# Mutations in an antibody Fv modelled against Escherichia coli TraB

The target was Protein TraB from Escherichia coli, possibly a single domain of it, with the sequence: MNKVQIGAPRTSASPGVIMKPEGSVKIAVMNGSRQVDQVVNGEWLTMKVLPEAGLPKGIHQLSDAKDASKNVHPHKHVGQVLHDDGRNVYQFSEGGIVKHSRGIFEKPPVVGKNYEIAYSRGQGKVIGEVSQEQAAKAEQKRSRSI

The starting binder was an antibody Fv of 223 residues: VH: QVQLQESGPGLVKPSETLSLTCTVSGFSVSDYSWHWVRQAPGKGLEWLGVIFANGNTNYNTPFTSRLTISVDTSKNQFSLKLSSVTAADTAVYYCARMKGVPLDHWGQGTLVTVSS VL: EIVLTQSPDFQSVTPKEKVTITCRASQSVEKAVHWYQQKPDQSPKLLIKHASTLESGIPSRFSGSGSGTDFTLTINSLEAEDAATYYCQQSEDFPWTFGQGTKLEIK

In silico complex, binder last:
């Protein structure tokens, strides 16, 4: 407990955010920035502060991400990249947040940009970056489907 | 027009607690994260810590046992308490706003002298 | 803890000339470096954010560059009011740290 913590002990007075298992990560987007928060010793600790990058305001739980390689529908994912932790890339997609192996990316994705990523036989391929207009059209089509 | 104003005693005795308040004008203290930075006379800038909009804090390593940063939303203020002070804590203390990531607005600074 | 080392510590410069101040990080900070100007008896003022983005209201003679460990602040045509101490600061990792400062005088 003592030496693993960077900075001062957290006050216990903070209002409740839903607790998650040790090591869980959330991205809190607010007030022009995004915070990478992690559960450390049973409490949320802010590990990094990053630019907002045009991401939607709110708390985004990375532990809720579905692994896109495990035959998750849809097989094509269009949306903003939320986070890159070096092992996984997290993306907003239809139905929530999905994660991709970092290894499918030839170069690091840009957080906040929209990507089209498709899977065939559990193998992911980055089709490319798409414009905000193209991502919005793809979202409209998805919301109209039965 | 964001304005930040530090206030508090200019003289603190050794071993006692240094207590400062930053009054925020033009924005709600709940909308941003807030930092304290100090500068010993003739020296460079030293980051002390931050309180995030969600109430989390992070303090520079030498201060982890002595520093508390807190927010009073009803007064639109945030504060610093530094316990067990010595002459080495003599400095100008600045409050600063974090917008996005960098510190985009700073208070005017207040000198605190630690002396018997 | 990430140490930022600025160079030079002090420089005396003729007006209208170009000034270059460097900041070297002890480990990669990607582009998470910000530059501040502090005039005598004043608070620091943000100049450059994220290595190269000019803060609103800052004159275009100021520019920043770099990524990873090596960063540069450039003043392309120095003016008398630019006499100040300049600090780099990293936000890649806690604790946040500043360089030791570069004091700039005008001849």
């Amino acid at each position: 407990m003592n030496k693993v913590q960077i900075g001062a002990p957290r006050t216990s007075a903070s209002p409740g955010v839903i607790m998650k298992p040790e090591g869980s990560v959330k991205i809190a987007v607010m007030n022009g920035s995004r915070q990478v928060d992690q559960v450390v010793n049973g409490e949320w600790l802010t590990m990094k502060v990053l630019p907002e990058a045009g991401l939607p305001k709110g708390i985004h739980q990375l532990s809720d991400a579905k692994d896109a390689s495990k035959n998750v529908h849809p097989h094509k994912h269009v949306g903003q990249v939320l986070h890159d932790d070096g092992r996984n890339v997290y993306q907003f997609s239809e139905g929530g947040i999905v994660k991709h192996s970092r290894g499918i990316f030839e170069k690091p994705p840009v957080v906040g940009k929209n990507y089209e990523i498709a899977y065939s036989r559990g193998q992911g391929k980055v089709i490319g970056e798409v414009s905000q207009e193209q991502a919005a059209k793809a979202e409209q089509k998805r919301s109209r489907s039965i | 027009q964001v304005q930040l104003q530090e206030s508090g005693p200019g003289l603190v005795k050794p071993s006692e607690t240094l207590s400062l308040t930053c009054t925020v004008s033009g924005f709600s203290v709940s909308d941003y994260s807030w930092h304290w930075v100090r500068q010993a006379p003739g020296k460079g800038l030293e980051w002390l810590g931050v309180i995030f909009a969600n109430g989390n804090t992070n303090y520079n390593t030498p201060f982890t046992s002595r520093l508390t940063i807190s927010v009073d939303t009803s007064k639109n203020q945030f504060s610093l308490k530094l316990s067990s002070v010595t002459a080495a804590d003599t400095a100008v203390y600045y409050c600063a706003r974090m917008k996005g990531v960098p510190l985009d607005h700073w208070g005017q600074g207040t000198l605190v002298t630690v002396s018997s | 803890e990430i140490v930022l080392t600025q160079s030079p510590d002090f420089q005396s410069v003729t007006p209208k000339e170009k000034v270059t101040i460097t900041c070297r990080a002890s480990q990669s900070v990607e582009k998470a470096v910000h530059w501040y100007q502090q005039k005598p008896d004043q608070s620091p003022k943000l100049l450059i954010k994220h290595a190269s983005t000019l803060e609103s209201g800052i004159p275009s003679r100021f520019s920043g560059s770099g990524s990873g460990t090596d960063f540069t602040l450039t003043i392309n045509s120095l003016e008398a009011e630019d006499a100040a101490t300049y600090y780099c600061q990293q936000s890649e990792d806690f604790p946040w740290t500043f360089g030791q400062g570069t004091k700039l005088e005008i001849k």

The starting site combined strand residues of TraB (Q35 and T46 to L50) with the loop residues N31 and P51. Its hydrophobic centre, V49, was surrounded by heavy-chain F52, M98 and V101 and light-chain F94 and W96. Heavy-chain D31 and Y32 met TraB N31, while light-chain E92 formed a salt bridge with TraB K48.

All structures and binding effects described here were computed, and none was measured in an experiment. Numbering is sequential along each chain, and residues without a heavy-chain or light-chain label belong to TraB.

## Heavy-chain G100D

The first candidate, heavy-chain G100D, scored above the starting design and became the running best. The CDR-H3 glycine had only grazed N31, G32 and S33, whereas aspartate made a backbone-to-backbone hydrogen bond with N31. The pose shifted, and heavy-chain A53 came against M30. Since the new bond used main-chain atoms, aspartate may have helped by restricting a flexible loop to a suitable shape.

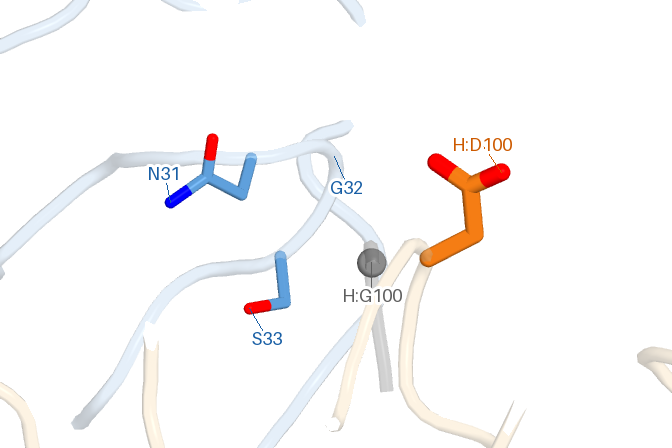
Heavy-chain G100D, with the old residue in gray, the new side chain in orange and TraB N31, G32 and S33 in blue. Each close-up shows one of several predicted models, with close polar atoms joined by dashes; the text counts only contacts that most of the models share.

## Heavy-chain Y32H

Heavy-chain Y32H was computed to be unfavorable and was discarded. Histidine preserved this CDR-H1 position's packing against N31 and added a hydrogen bond to it, while heavy-chain N54 and N56 gained bonds to S12 and T11, respectively. These gains did not explain the decline, although the larger tyrosine ring may have fitted better.

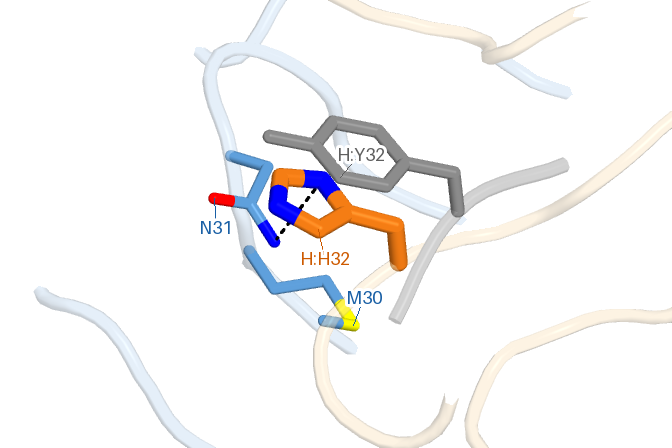
Heavy-chain Y32H beside TraB M30 and N31.

## Heavy-chain Y59F

Heavy-chain Y59F was predicted to be tolerated, but brought no clear benefit and was not kept. The CDR-H2 tyrosine had engaged Q5 through packing and a backbone hydrogen bond; phenylalanine lay against R10 in a shifted pose. Neighboring residues gained contacts with R10, T11 and S14, perhaps offsetting the lost bond between heavy-chain D100 and N31.

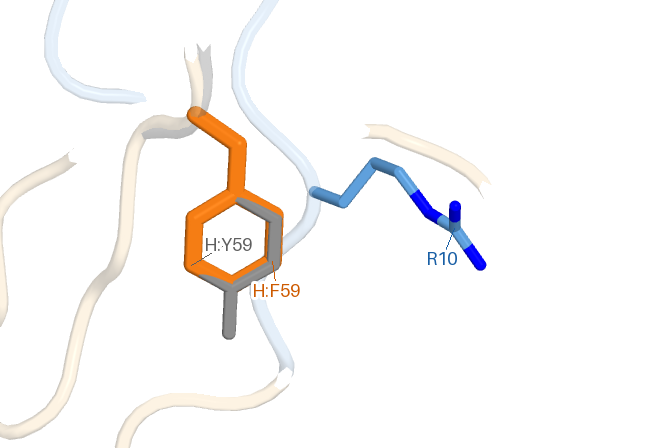
Heavy-chain Y59F near TraB R10, with the old binder superimposed on the new pose.

## Heavy-chain T57K

The candidate carrying heavy-chain T57K scored about level with the running best, which was retained. Threonine in CDR-H2 had only brushed Q5, G7 and A8, and lysine found no lasting partner. As the pose moved, contacts appeared elsewhere with N2 and D37, while packing against P51 was lost. Neither side chain seemed to contribute much directly.

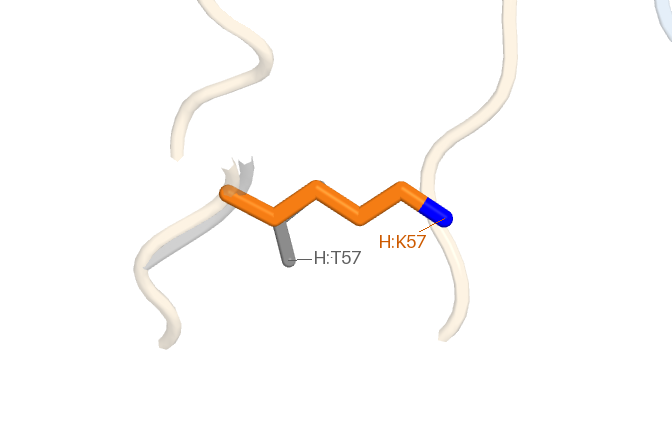
Heavy-chain T57K, with the old binder overlaid on the new pose and no TraB residue near enough to draw.

## Heavy-chain D100H

Heavy-chain D100H was predicted to be severely damaging, so aspartate stayed. The aspartate backbone had bonded to N31, but the histidine candidate could not be placed reliably on TraB, leaving no new contacts to interpret. Together with the glycine result, this suggested that the position suited a compact acidic residue and accommodated a ring poorly.

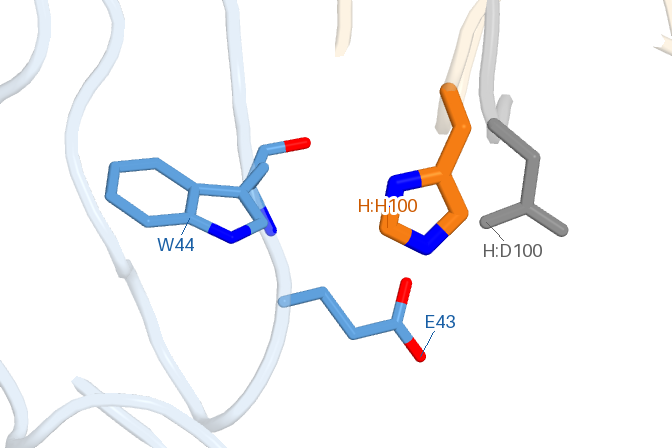
Heavy-chain D100H with TraB E43 and W44, the old binder superimposed on the new pose.

## Light-chain W96V

The modelled interface deteriorated sharply with light-chain W96V, which was rejected. The CDR-L3 tryptophan had rested against V49, whereas the much smaller valine made no consistent contact. The binder shifted, losing interactions with M30, N31 and P51 while gaining hydrogen bonds to M1 and K3. Removing the indole probably opened a gap at the hydrophobic centre, for which bonds to the target's N-terminus could not compensate.

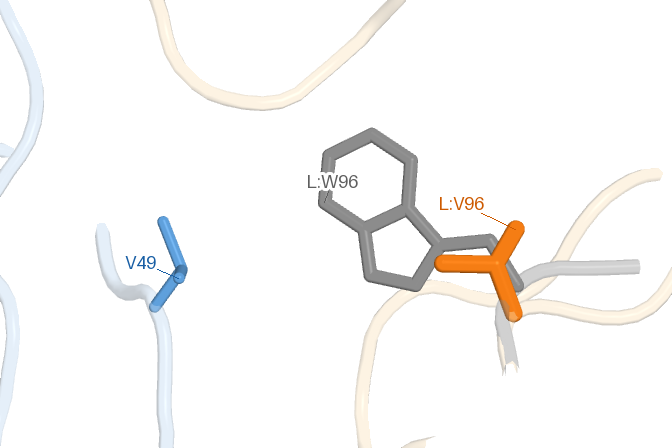
Light-chain W96V beside TraB V49.

## Heavy-chain A53V

Heavy-chain A53V scored far below the running best and was dropped. Both side chains packed against M30 from CDR-H2, but with valine, heavy-chain D100 lost its bond to N31 and light-chain F94 lost contact with V49. New bonds to T11 and Q5 did not rescue the candidate. The branched side chain may have been too bulky to let the other loops seat closely.

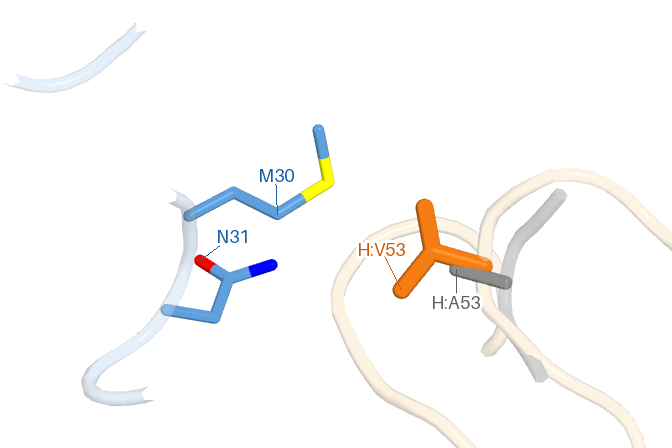
Heavy-chain A53V with TraB M30 and N31.

## Heavy-chain Y32L

Heavy-chain Y32L was computed to be strongly unfavorable, and tyrosine was retained. Leucine still touched N31, but in the altered pose heavy-chain D31 lost its bond to that residue, and heavy-chain F52 separated from Q35 and T46. Since histidine had cost less, a flat aromatic ring may have helped position this part of the interface.

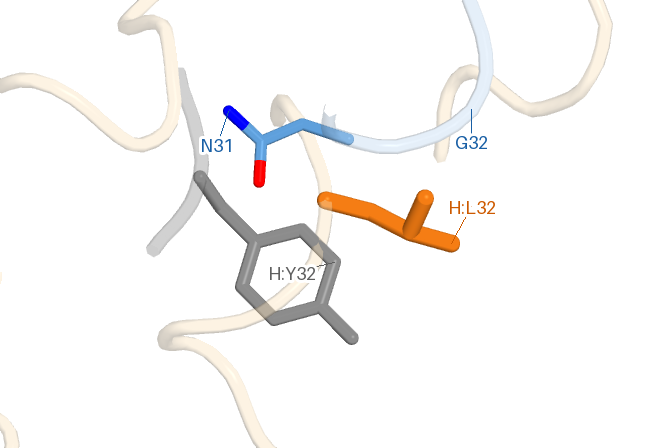
Heavy-chain Y32L next to TraB N31 and G32.

## Heavy-chain I51A

Heavy-chain I51A was predicted to be probably damaging and was not adopted. Neither residue made sustained contact with TraB. Other CDR-H2 residues gained contacts with P9, R10 and S14, but light-chain H50 left P51 and light-chain F94 left M47. Any penalty was presumably indirect, perhaps reflecting reduced support beneath the loop.

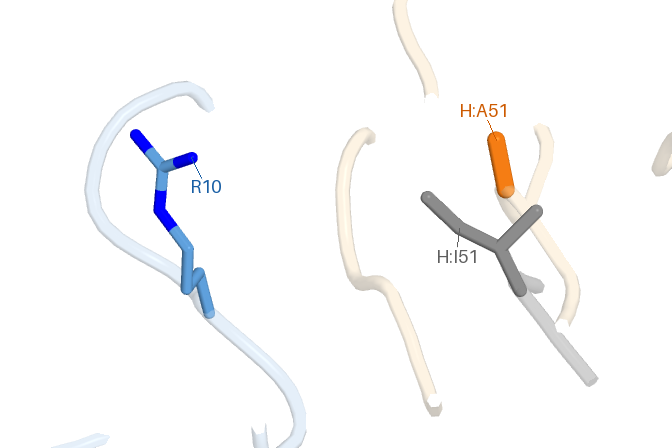
Heavy-chain I51A with TraB R10.

## Heavy-chain N54E

With heavy-chain N54E the modelled interface improved slightly, and this mutation joined heavy-chain G100D in the running best. The CDR-H2 asparagine had hydrogen-bonded to D37. In a shifted pose, glutamate packed against V17, bonded to Q35 and made a backbone hydrogen bond to S14. Contacts were also gained with T46 and K48, although light-chain H50 left P51. The longer side chain's reach may have accounted for the small gain.

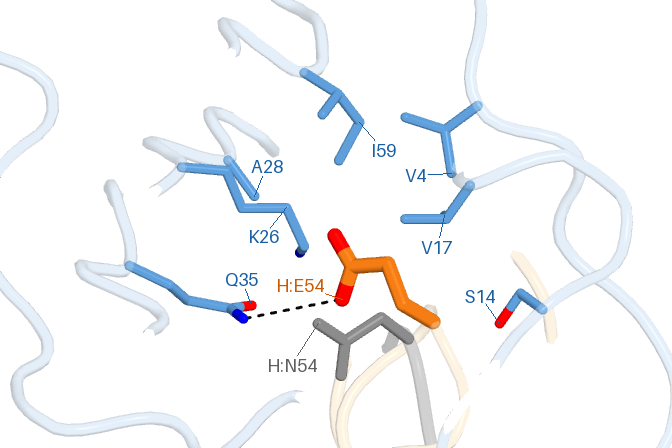
Heavy-chain N54E among TraB residues including S14, V17, K26 and Q35.

## Heavy-chain S30M

Heavy-chain S30M scored far below the new running best and was set aside. The CDR-H1 serine had no stable partner, whereas methionine reached V4. The pose changed, and heavy-chain D31 and Y32 both lost their contacts with N31. The added hydrophobic contact may have drawn the loop away from a more useful position.

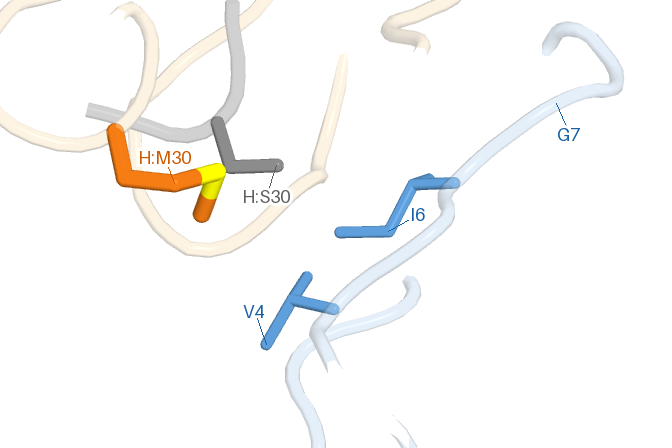
Heavy-chain S30M near TraB V4, I6 and G7.

## Heavy-chain K99H

Heavy-chain K99H was computed to be roughly neutral, leaving the running best unchanged. The CDR-H3 lysine had scarcely reached N31, while histidine packed against it and bonded to its backbone. However, heavy-chain E54 exchanged its contacts with S14, V17 and Q35 for a bond to R10, so gains and losses may have cancelled.

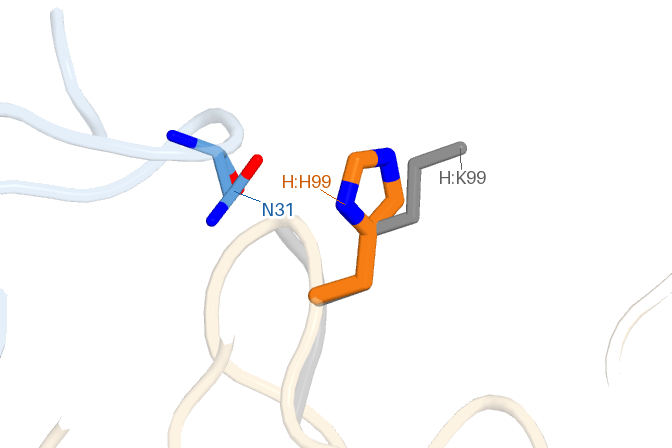
Heavy-chain K99H beside TraB N31.

## Heavy-chain E54R

The charge reversal heavy-chain E54R was predicted to be damaging, and glutamate was kept. Arginine retained a bond to Q35, packed against A28 and M30 instead of V17, and formed a salt bridge with D37. It also brought positive charge close to K26, and in the shifted pose heavy-chain Y32 and D100 lost contacts with N31. Repulsion and displacement plausibly outweighed the new salt bridge.

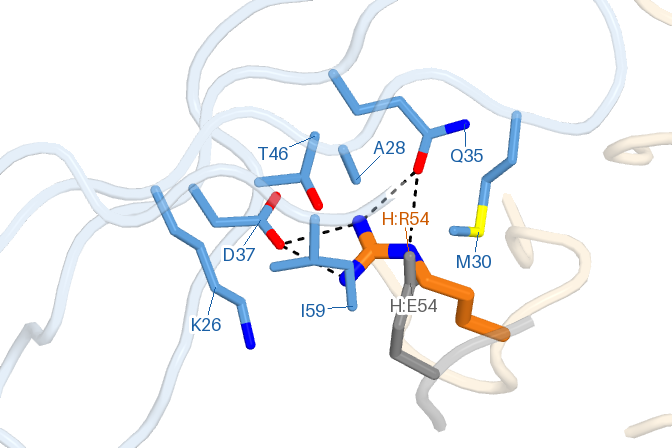
Heavy-chain E54R among TraB residues including K26, A28, M30, Q35 and D37.

## Heavy-chain F52L and V101T

Together, heavy-chain F52L and V101T were predicted to be slightly advantageous, and both were carried forward. Leucine preserved phenylalanine's packing against Q35, T46 and V49. Threonine, similar in shape to valine but more polar, kept V49, L50 and P51 while losing S33. As the pose adjusted, heavy-chain D31 and Y32 transferred their contacts from N31 to G32, and the tyrosine gained a backbone hydrogen bond to N31. Heavy-chain E54 lost its bond to Q35. Neither mutation was tested alone, so the gain could not be assigned to either.

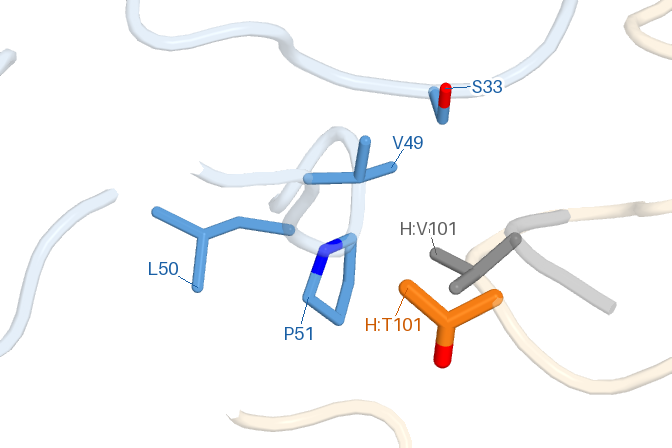
Heavy-chain V101T with TraB S33, V49, L50 and P51.

## The resulting design and the preferences of TraB

The best design overall combined heavy-chain F52L, N54E, G100D and V101T. It scored far above the start, and its interface was predicted with confidence.

Its sequence was: VH: QVQLQESGPGLVKPSETLSLTCTVSGFSVSDYSWHWVRQAPGKGLEWLGVILAEGNTNYNTPFTSRLTISVDTSKNQFSLKLSSVTAADTAVYYCARMKDTPLDHWGQGTLVTVSS VL: EIVLTQSPDFQSVTPKEKVTITCRASQSVEKAVHWYQQKPDQSPKLLIKHASTLESGIPSRFSGSGSGTDFTLTINSLEAEDAATYYCQQSEDFPWTFGQGTKLEIK

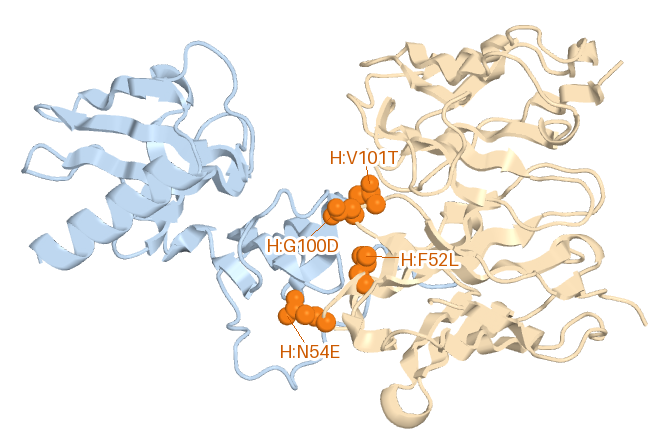
The final complex, with TraB in pale blue, the binder in pale orange and the side chains that differ from the start as orange spheres.

The predictions favored close packing around TraB V49, supplied by light-chain F94 and heavy-chain L52, M98 and T101. They also strongly preferred tryptophan to valine at light-chain position 96, although its direct contact did not persist in the final model. At the target's N31 and G32 loop, they favored backbone hydrogen bonding, with tyrosine at heavy-chain position 32 and aspartate at heavy-chain position 100. Small side chains suited heavy-chain positions 30 and 53. Glutamate was modestly preferred at heavy-chain position 54, where it ultimately formed a salt bridge with K26, while light-chain E92 remained paired with K48. Charge matching was still imperfect, since heavy-chain E54 lay near D37 and heavy-chain D100 near E52.

The changes to avoid, by these predictions, were added bulk at heavy-chain positions 30 and 53, histidine at heavy-chain position 100, arginine at heavy-chain position 54, and smaller replacements for heavy-chain Y32, light-chain W96 and probably heavy-chain I51. Extra contacts with the N-terminal stretch of TraB were no reliable sign of improvement. The favored designs engaged both the V49 patch and the N31 loop.